# Mutating a minibinder against an Actinomycetes ATPase domain

The target is an ATP-binding region ATPase domain protein from Actinomycetes.

Target sequence: MTTLQNEAGRSASRRCADEAQTLLPLRWPEKPAFDWSTSLLANEAAGPNARVRTRTWLTIGHWHGNVDIAARVTDKLVDNAVKHGKISAPARIPLRMAVIPETHELMIEVDDASPDFPGFNEVAKQSGEVRGTPTGLWWVAHYRGRLSWDVKSVDGETVGKTVQAILPVT

Starting binder: MIDYRKFFKELENSPNGKNLPKLLDDVAKIFEDPDITWYKNPKIYKKHYEEQKKIYIKYMGDKDEEKIDKLFEIMIEFAFGD

Structure prediction before any mutation:
């Protein structure tokens, strides 16, 4: 245990979060080693589009992790936004990535218009035993990543959510 | 099979490598087709592939055309295979 906040300050409210491996999204790095952002038309081709572009951009960005895995995870994050995020073309899905300079991990964020994430705890703790999850986001935990989310607010109004995945280099 | 990382590293290090980000921005516009069947329709996707190829040749020259063709075969499998 760590500090004067050890046992008592362990945030006992996070029993589900402890089971899910994840909490709220981490902050965007101020000086990423690489970053890329875009917005995608929210149609059924958005995931495959994001997958191909992610592969290319992470390759020229020299990310040292498994670019194919990252591209497939990005596809699933975008697919989730299209299928469950209450957003459709001509609306656009923001997608952004950053390589964290201290750890070299890849941070991926996707926004949608749904302010909730039913089933998050189940999805976040899956490790490859899948019976057909609706979101496909079990891939994040399968690849030892960290899945998290928070409500997105603009000028005090809830407009949706941000889903964040952090992928290790190895 | 073409080595994807090696292909782009060679392009990046070539005399035209500084054009790569602009090339990718131009290619991205092709994926903005509002006809949502482009992804599922091989005829439309083949047209998009030819447009992408023209953009690659515009920025990189045509001496690598065969490598570009093989790259796009891999990209098509990646887009449709999963």
């Amino acid at each position: 245990m760590t500090t004067l906040q050890n046992e008592a300050g362990r945030s006992a409210s996070r029993r589900c979060a402890d089971e899910a491996q994840t909490l709220l999204p981490l902050r965007w790095p101020e000086k990423p080693a690489f970053d890329w952002s875009t917005s995608l038309l929210a149609n059924e081709a958005a995931g495959p589009n994001a997958r191909v572009r992610t592969r290319t951009w992470l390759t020229i960005g020299h990310w040292h992790g498994n670019v194919d895995i990252a591209a497939r995870v990005t596809d699933k994050l975008v697919d989730n936004a299209v299928k469950h995020g209450k957003i459709s073309a001509p609306a656009r899905i923001p997608l952004r990535m950053a390589v964290i300079p201290e750890t070299h991990e890849l941070m991926i964020e996707v926004d949608d218009a749904s302010p909730d994430f039913p089933g998050f705890n189940e999805v976040a703790k899956q490790s490859g035993e899948v019976r057909g999850t609706p979101t496909g986001l079990w891939w994040v935990a399968h690849y030892r990543g960290r899945l998290s989310w928070d409500v997105k607010s603009v000028d005090g109004e809830t407009v949706g959510k941000t889903v964040q995945a952090i992928l290790p280099v190895t | 099979m073409i080595d994807y990382r090696k292909f782009f590293k060679e392009l990046e290090n070539s005399p035209n490598g500084k054009n790569l980000p602009k090339l990718l921005d131009d290619v991205a516009k092709i994926f903005e087709d509002p006809d949502i069947t482009w992804y599922k329709n091989p005829k439309i996707y083949k047209k998009h592939y030819e447009e992408q190829k023209k953009i690659y040749i515009k920025y990189m020259g045509d001496k690598d055309e065969e490598k570009i063709d093989k790259l796009f075969e891999i990209m098509i499998e990646f887009a449709f295979g999963d």

Every structure and every effect on binding described here is a model's prediction, not a measurement.

## The binder's central loop

What follows from changing the binder's aspartate 33 to glutamate, at a loop position with no steady target contact?

Result: The model finds binding about equally likely, so the starting design remains the running best. Glu33 also finds no partner, although neighboring Glu32 gains a hydrogen bond to the backbone of target Leu41.

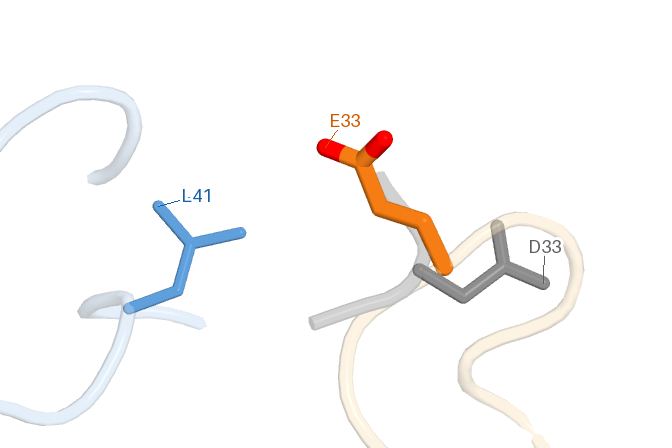
Aspartate 33 to glutamate near target Leu41, with the old side chain gray, the new one orange and target residues blue. These views use one predicted model apiece and draw its polar contacts as dashes; the text counts only contacts that most of the models share.

Lys40 forms a salt bridge with target Glu44, and Ile74 grazes target Arg55. What about lysine 40 to serine with isoleucine 74 to alanine?

Result: This mutant is less likely to bind, by the model. Neither smaller residue keeps a steady contact, and Ile36 leaves target Asn43. The lost charge pair may matter, but the mutations are not tested separately.

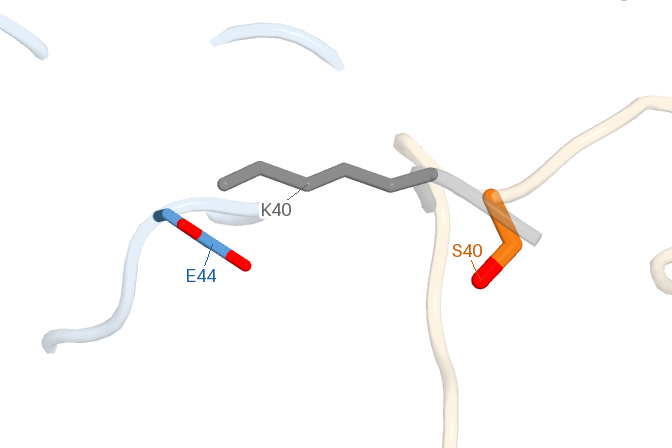
Lysine 40 to serine, with target Glu44.

## The binder's ends and aromatic contacts

In helix 1, Arg5 rests on target Thr59 and hydrogen-bonds to the target backbone at Trp63 and Gly65. How does arginine 5 to histidine fare?

Result: By the model, it is far more likely to bind, and it becomes the running best. His5 keeps only the Thr59 contact, and the central loop loses some packing, so the contacts do not explain the gain.

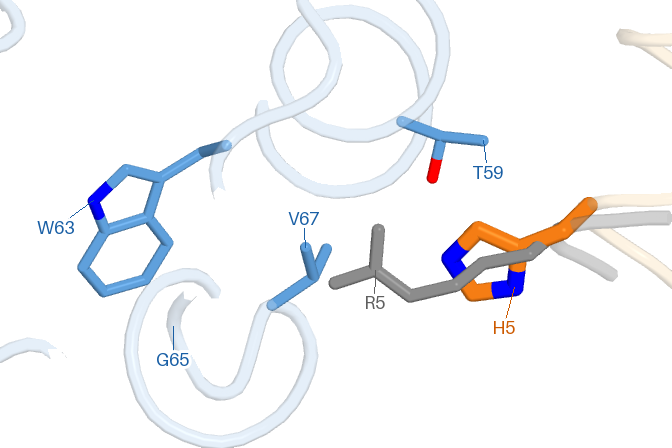
Arginine 5 to histidine, with target Thr59, Trp63, Gly65 and Val67.

Gly81 hydrogen-bonds through its backbone to target Arg51. What does glycine 81 to glutamine do?

Result: Binding becomes far less likely, by the model. The hydrogen bond survives and the central loop gains contacts, leaving no obvious cause. Perhaps the tail needs glycine's flexibility.

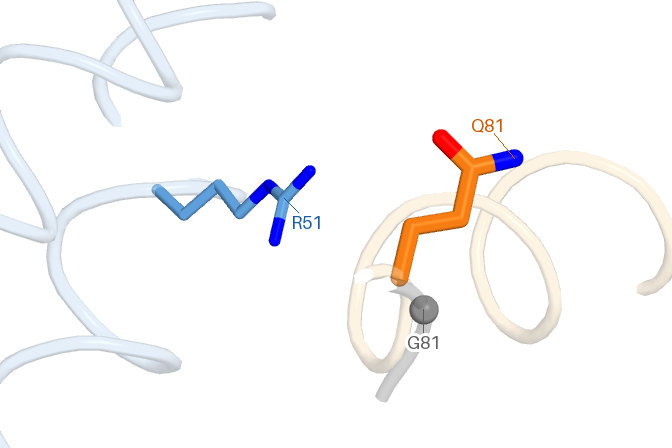
Glycine 81 to glutamine, with target Arg51.

Phe8 lies against target Ile60, while Phe31 contacts target Asn49 and Val52. What happens with phenylalanine 8 to tyrosine plus phenylalanine 31 to isoleucine?

Result: The model makes this pair much less likely to bind. Tyr8 shifts to target Thr56, and Ile31 holds Asn49 but loses Val52. Either lost hydrophobic contact could be responsible.

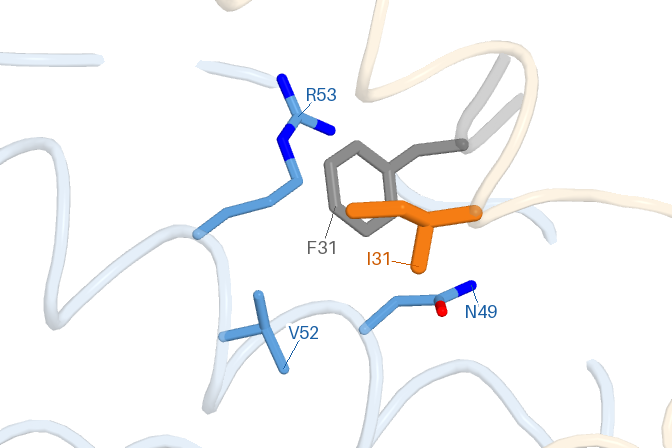
Phenylalanine 31 to isoleucine, with target Asn49, Val52 and Arg53.

And phenylalanine 31 to leucine, at that same Asn49 and Val52 site, with tyrosine 39 to threonine, where no steady contact exists?

Result: The mutant is less likely to bind, by the model. Leu31 trades both partners for target Arg53, and Thr39 stays unengaged. Reaching Val52 may take the larger ring, though position 31 never changes alone.

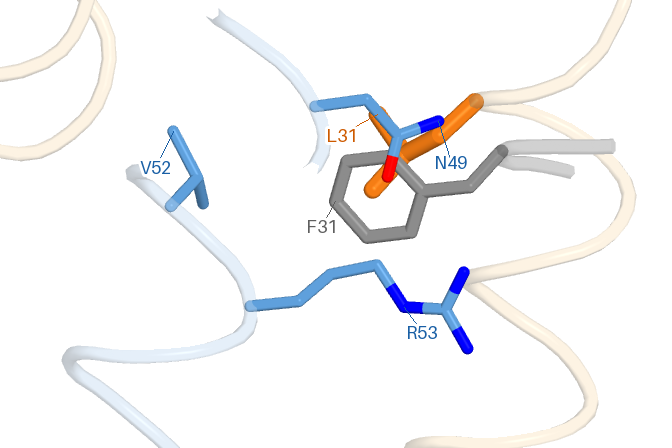
Phenylalanine 31 to leucine, with target Asn49, Val52 and Arg53.

Ala79 brushes target Pro48, Arg51 and Val52, and Asp82's backbone hydrogen-bonds to target Arg72. Consider alanine 79 to lysine with aspartate 82 to leucine: what changes?

Result: The modelled likelihood of binding drops sharply. Lys79 packs against Pro48 and Val52 and makes a backbone bond to Arg51, but Leu82 has no steady contact. Adding positive charge and removing negative charge probably suits this arginine-rich patch poorly.

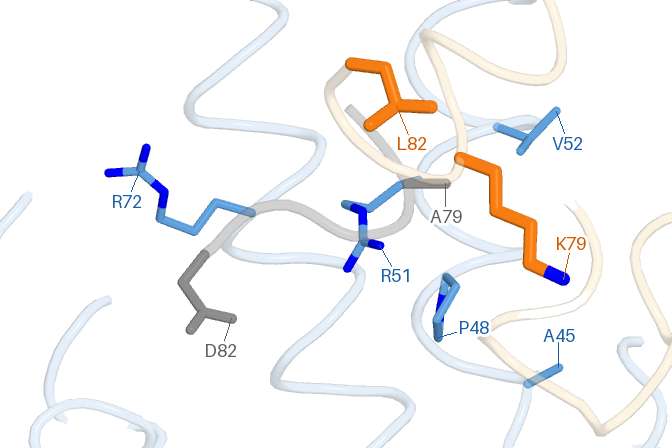
Alanine 79 to lysine and aspartate 82 to leucine, with target Pro48, Arg51, Val52 and Arg72.

His5 sits on target Thr59, and Pro34 has no steady partner. What comes of histidine 5 to arginine together with proline 34 to glutamine?

Result: This mutant is more likely to bind, by the model, and both mutations carry forward. Gln34 meets target Asn43 and Met75 settles on target Thr56, while Arg5 makes only glancing contacts. Since Gln34 is now the sole difference from the start, it appears to account for the gain over that design.

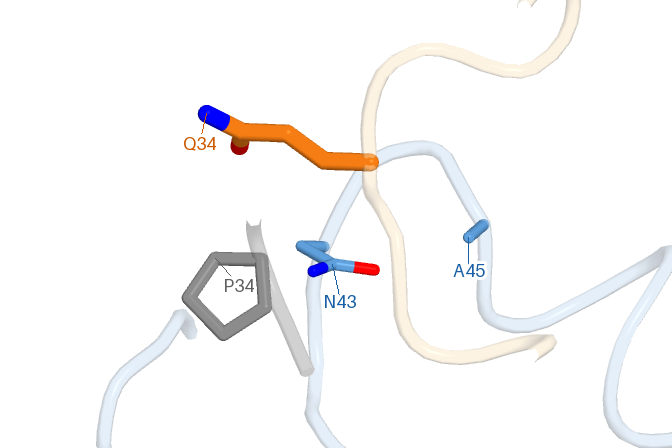
Proline 34 to glutamine, with target Asn43 and Ala45 and the old binder laid onto the new pose.

## Position 32 and the target's arginines

Glu32, in helix 2, forms salt bridges with target Arg53 and Arg92 and a backbone hydrogen bond to target Asn43. What is the effect of glutamate 32 to histidine?

Result: By the model, binding is less likely. His32 only skims target Asn43, Ala45 and Asn49. A mostly neutral ring presumably cannot replace a carboxylate between two arginines.

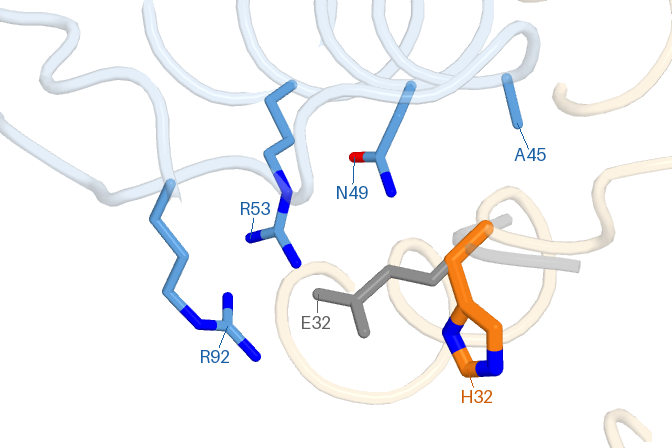
Glutamate 32 to histidine, with target Ala45, Asn49, Arg53 and Arg92.

How does glutamate 32 to aspartate, a shorter acid facing those arginines, compare?

Result: It is far less likely to bind than the running best, by the model. Asp32 keeps Arg92 but loses Arg53 and Asn43, and the binder's Ala28, Gln34 and Met75 lose packing. Reach seems to matter as well as charge.

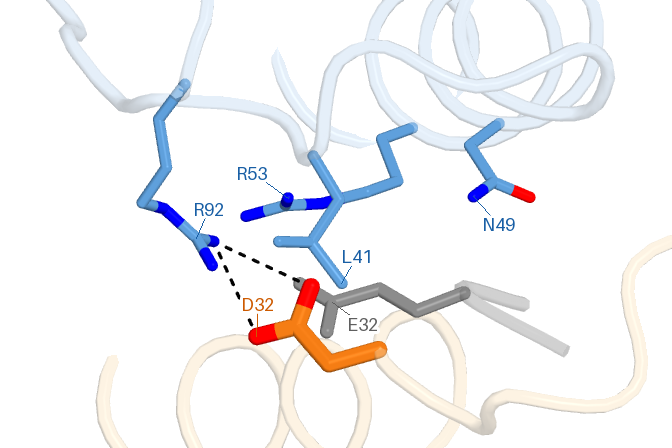
Glutamate 32 to aspartate, with target Leu41, Asn49, Arg53 and Arg92.

## The helices along the target's surface

Arg5 grazes target Thr59, Gly65 and Val67, Phe8 covers target Thr56 and Thr59, and Glu12 brushes target Ile60 and His62. What about arginine 5 to threonine, phenylalanine 8 to asparagine and glutamate 12 to leucine?

Result: The model rates binding as much less likely. Thr5 disengages, Asn8 keeps only Thr59, and Leu12 meets Ile60. Losing the ring over Thr56 is one plausible cause among several.

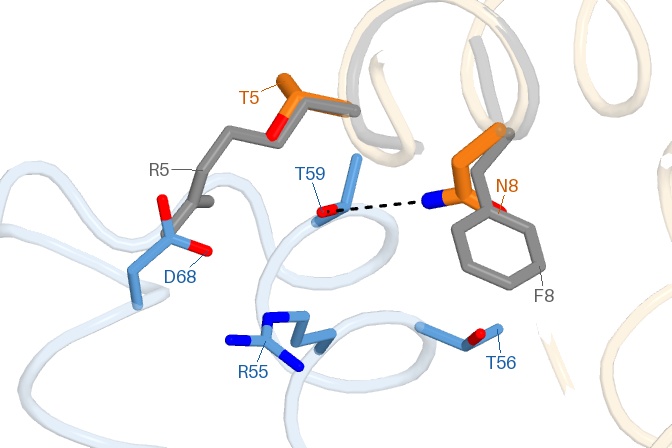
Phenylalanine 8 to asparagine and arginine 5 to threonine, with target Arg55, Thr56, Thr59 and Asp68 and the old binder laid onto the new pose.

Tyr4 leans on target Thr59, which Arg5 grazes, and Met75 lies on target Val52 and Thr56. How do tyrosine 4 to phenylalanine, arginine 5 to glutamine and methionine 75 to arginine fare together?

Result: They leave the binder far less likely to bind, by the model. Gln5 packs against Thr59 while Phe4 hardly reaches it. Arg75 keeps Val52 and hydrogen-bonds to target Asn49 but leaves Thr56, possibly because charge fits poorly in this packed region.

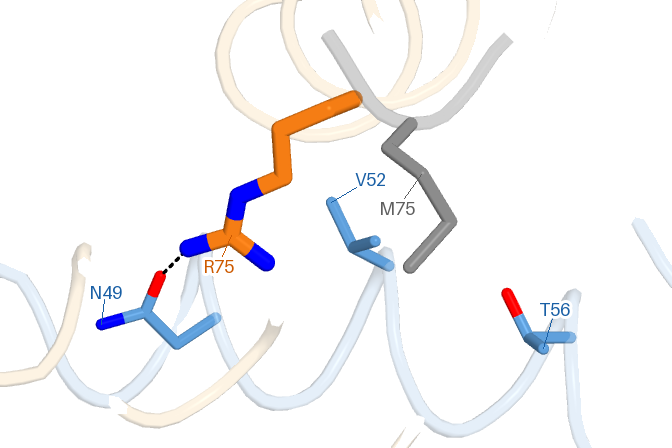
Methionine 75 to arginine, with target Asn49, Val52 and Thr56.

Leu24 rests on target Thr56 and Ile60, Lys29 brushes target Arg53, and Lys70 has no steady contact. What follows from leucine 24 to phenylalanine, lysine 29 to glutamate and lysine 70 to glutamate?

Result: The mutant is more likely to bind, by the model, and becomes the running best. The mutated positions keep the same contacts, but Tyr4 now hydrogen-bonds to target Asp68, and Asp25 to target Trp57. Extra negative charge may complement the target's arginines, though no single mutation can be credited.

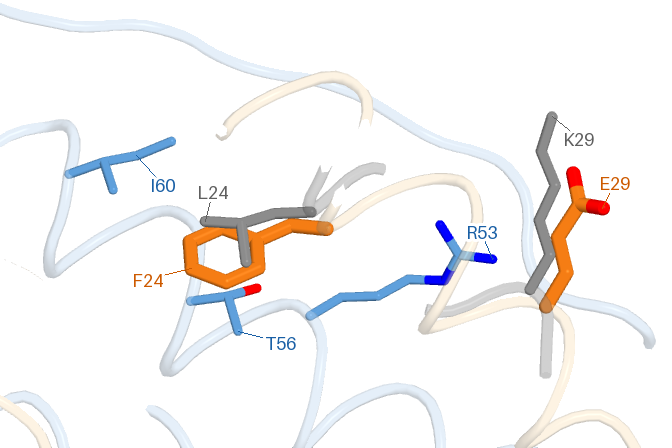
Leucine 24 to phenylalanine and lysine 29 to glutamate, with target Arg53, Thr56 and Ile60.

With Tyr4 bonded to target Asp68 and Glu32 bridging target Arg53 and Arg92, what do tyrosine 4 to valine and glutamate 32 to lysine do?

Result: Binding is far less likely, by the model, which cannot place the binder with confidence. Lysine would be expected to repel both arginines, and valine has no hydroxyl to offer Asp68.

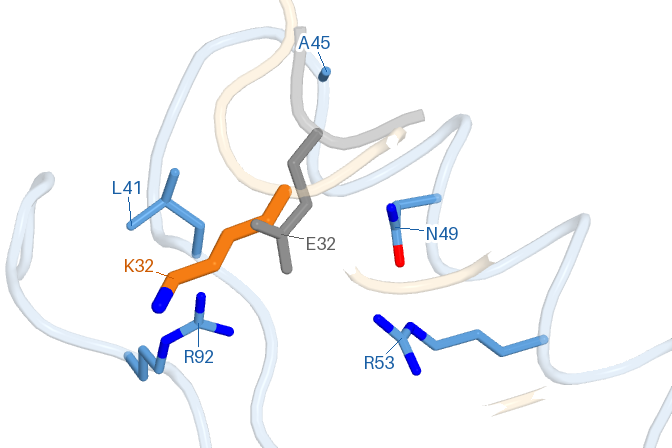
Glutamate 32 to lysine, with target Asn49, Arg53 and Arg92 and the mutant laid onto the earlier design's pose.

What if tyrosine 4 to valine, at the Asp68 contact, is paired with phenylalanine 31 to aspartate, beside target Asn49 and Val52?

Result: The model considers this mutant much less likely to bind. Val4 only skims target Thr59, and Asp31 only skims Asn49. Both look too short for the former contacts, and aspartate is a poor partner for hydrophobic Val52.

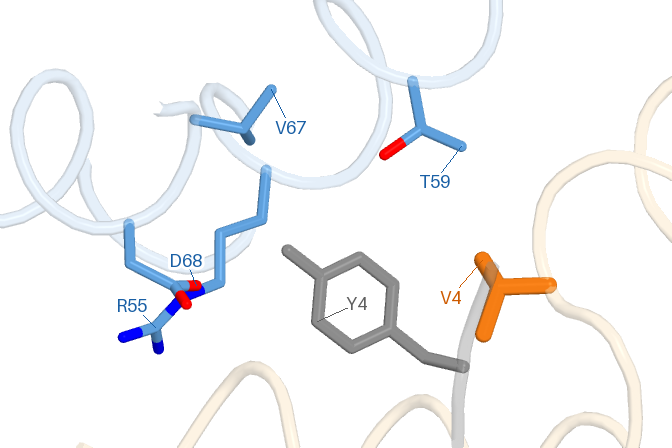
Tyrosine 4 to valine, with target Arg55, Thr59, Val67 and Asp68.

Phe8 spans target Thr56 and Thr59, and Leu20 lightly touches target Ile60. How about phenylalanine 8 to isoleucine with leucine 20 to glutamate?

Result: The modelled chance of binding falls steeply. Ile8 loses Thr56, Glu20 still grazes Ile60, and Phe24 and Phe31 lose contacts. Both the smaller side chain and the new charge may disturb hydrophobic packing.

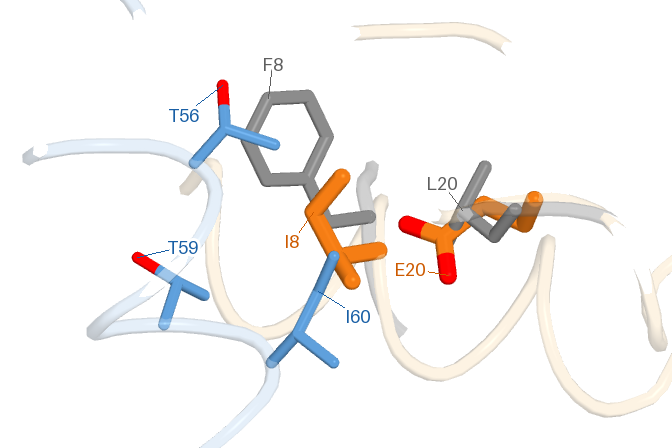
Phenylalanine 8 to isoleucine and leucine 20 to glutamate, with target Thr56, Thr59 and Ile60.

Phe24 lies against target Thr56 and Ile60. What does phenylalanine 24 to leucine do alone?

Result: The mutant is about as likely to bind, by the model, so Phe24 stays. Leucine touches the same residues, suggesting that the earlier gain comes from Glu29, Glu70 or both.

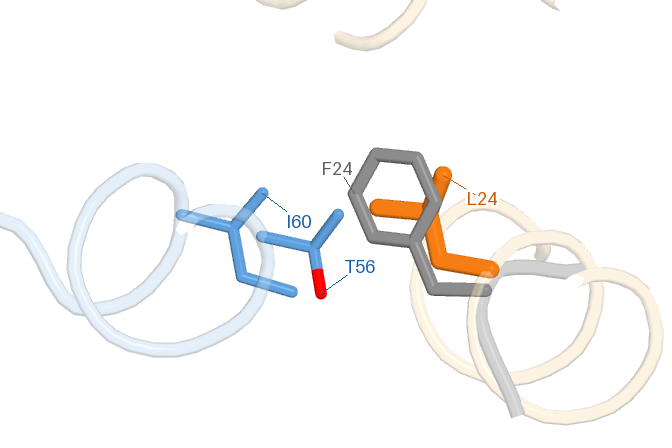
Phenylalanine 24 to leucine, with target Thr56 and Ile60.

## What the target asks of a binder

The best design carries Phe24, Glu29, Gln34 and Glu70. By the model, it is far more likely to bind than the start, and its interface is confidently predicted.

Final binder: MIDYRKFFKELENSPNGKNLPKLFDDVAEIFEDQDITWYKNPKIYKKHYEEQKKIYIKYMGDKDEEKIDELFEIMIEFAFGD

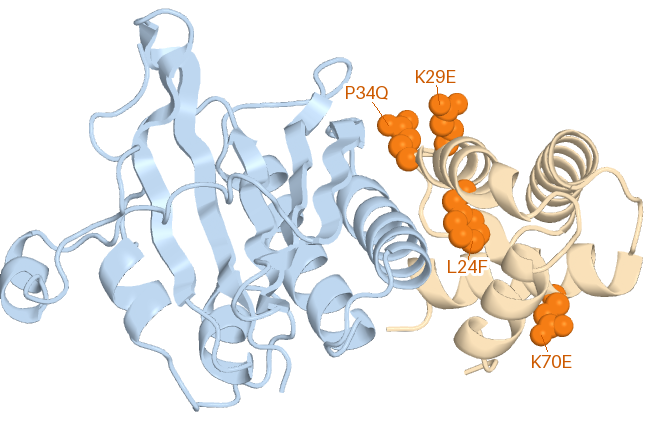
The final complex, with the target pale blue, the binder pale orange and side chains that differ from the start as orange spheres.

The predictions favor acids facing the target's arginines. The clearest case is glutamate at binder position 32, long enough to bridge Arg53 and Arg92. The binder's Asp25 also pairs with Arg53, and its Asp82 with target Arg51 and Arg55.

They also favor hydrophobic cover for target Val52, Thr56, Thr59 and Ile60, supplied by the binder's Phe8, Phe31, Met75, Phe78 and either phenylalanine or leucine at 24. At the edges, Gln34 meets target Asn43, Tyr4 bonds to target Asp68, and Gly81 is best kept.

Avoid shortening, neutralizing or reversing the acid at 32. Adding positive charge in helix 4 and replacing the rings at 4, 8 or 31 also look unfavorable, though that evidence comes only from combined mutations.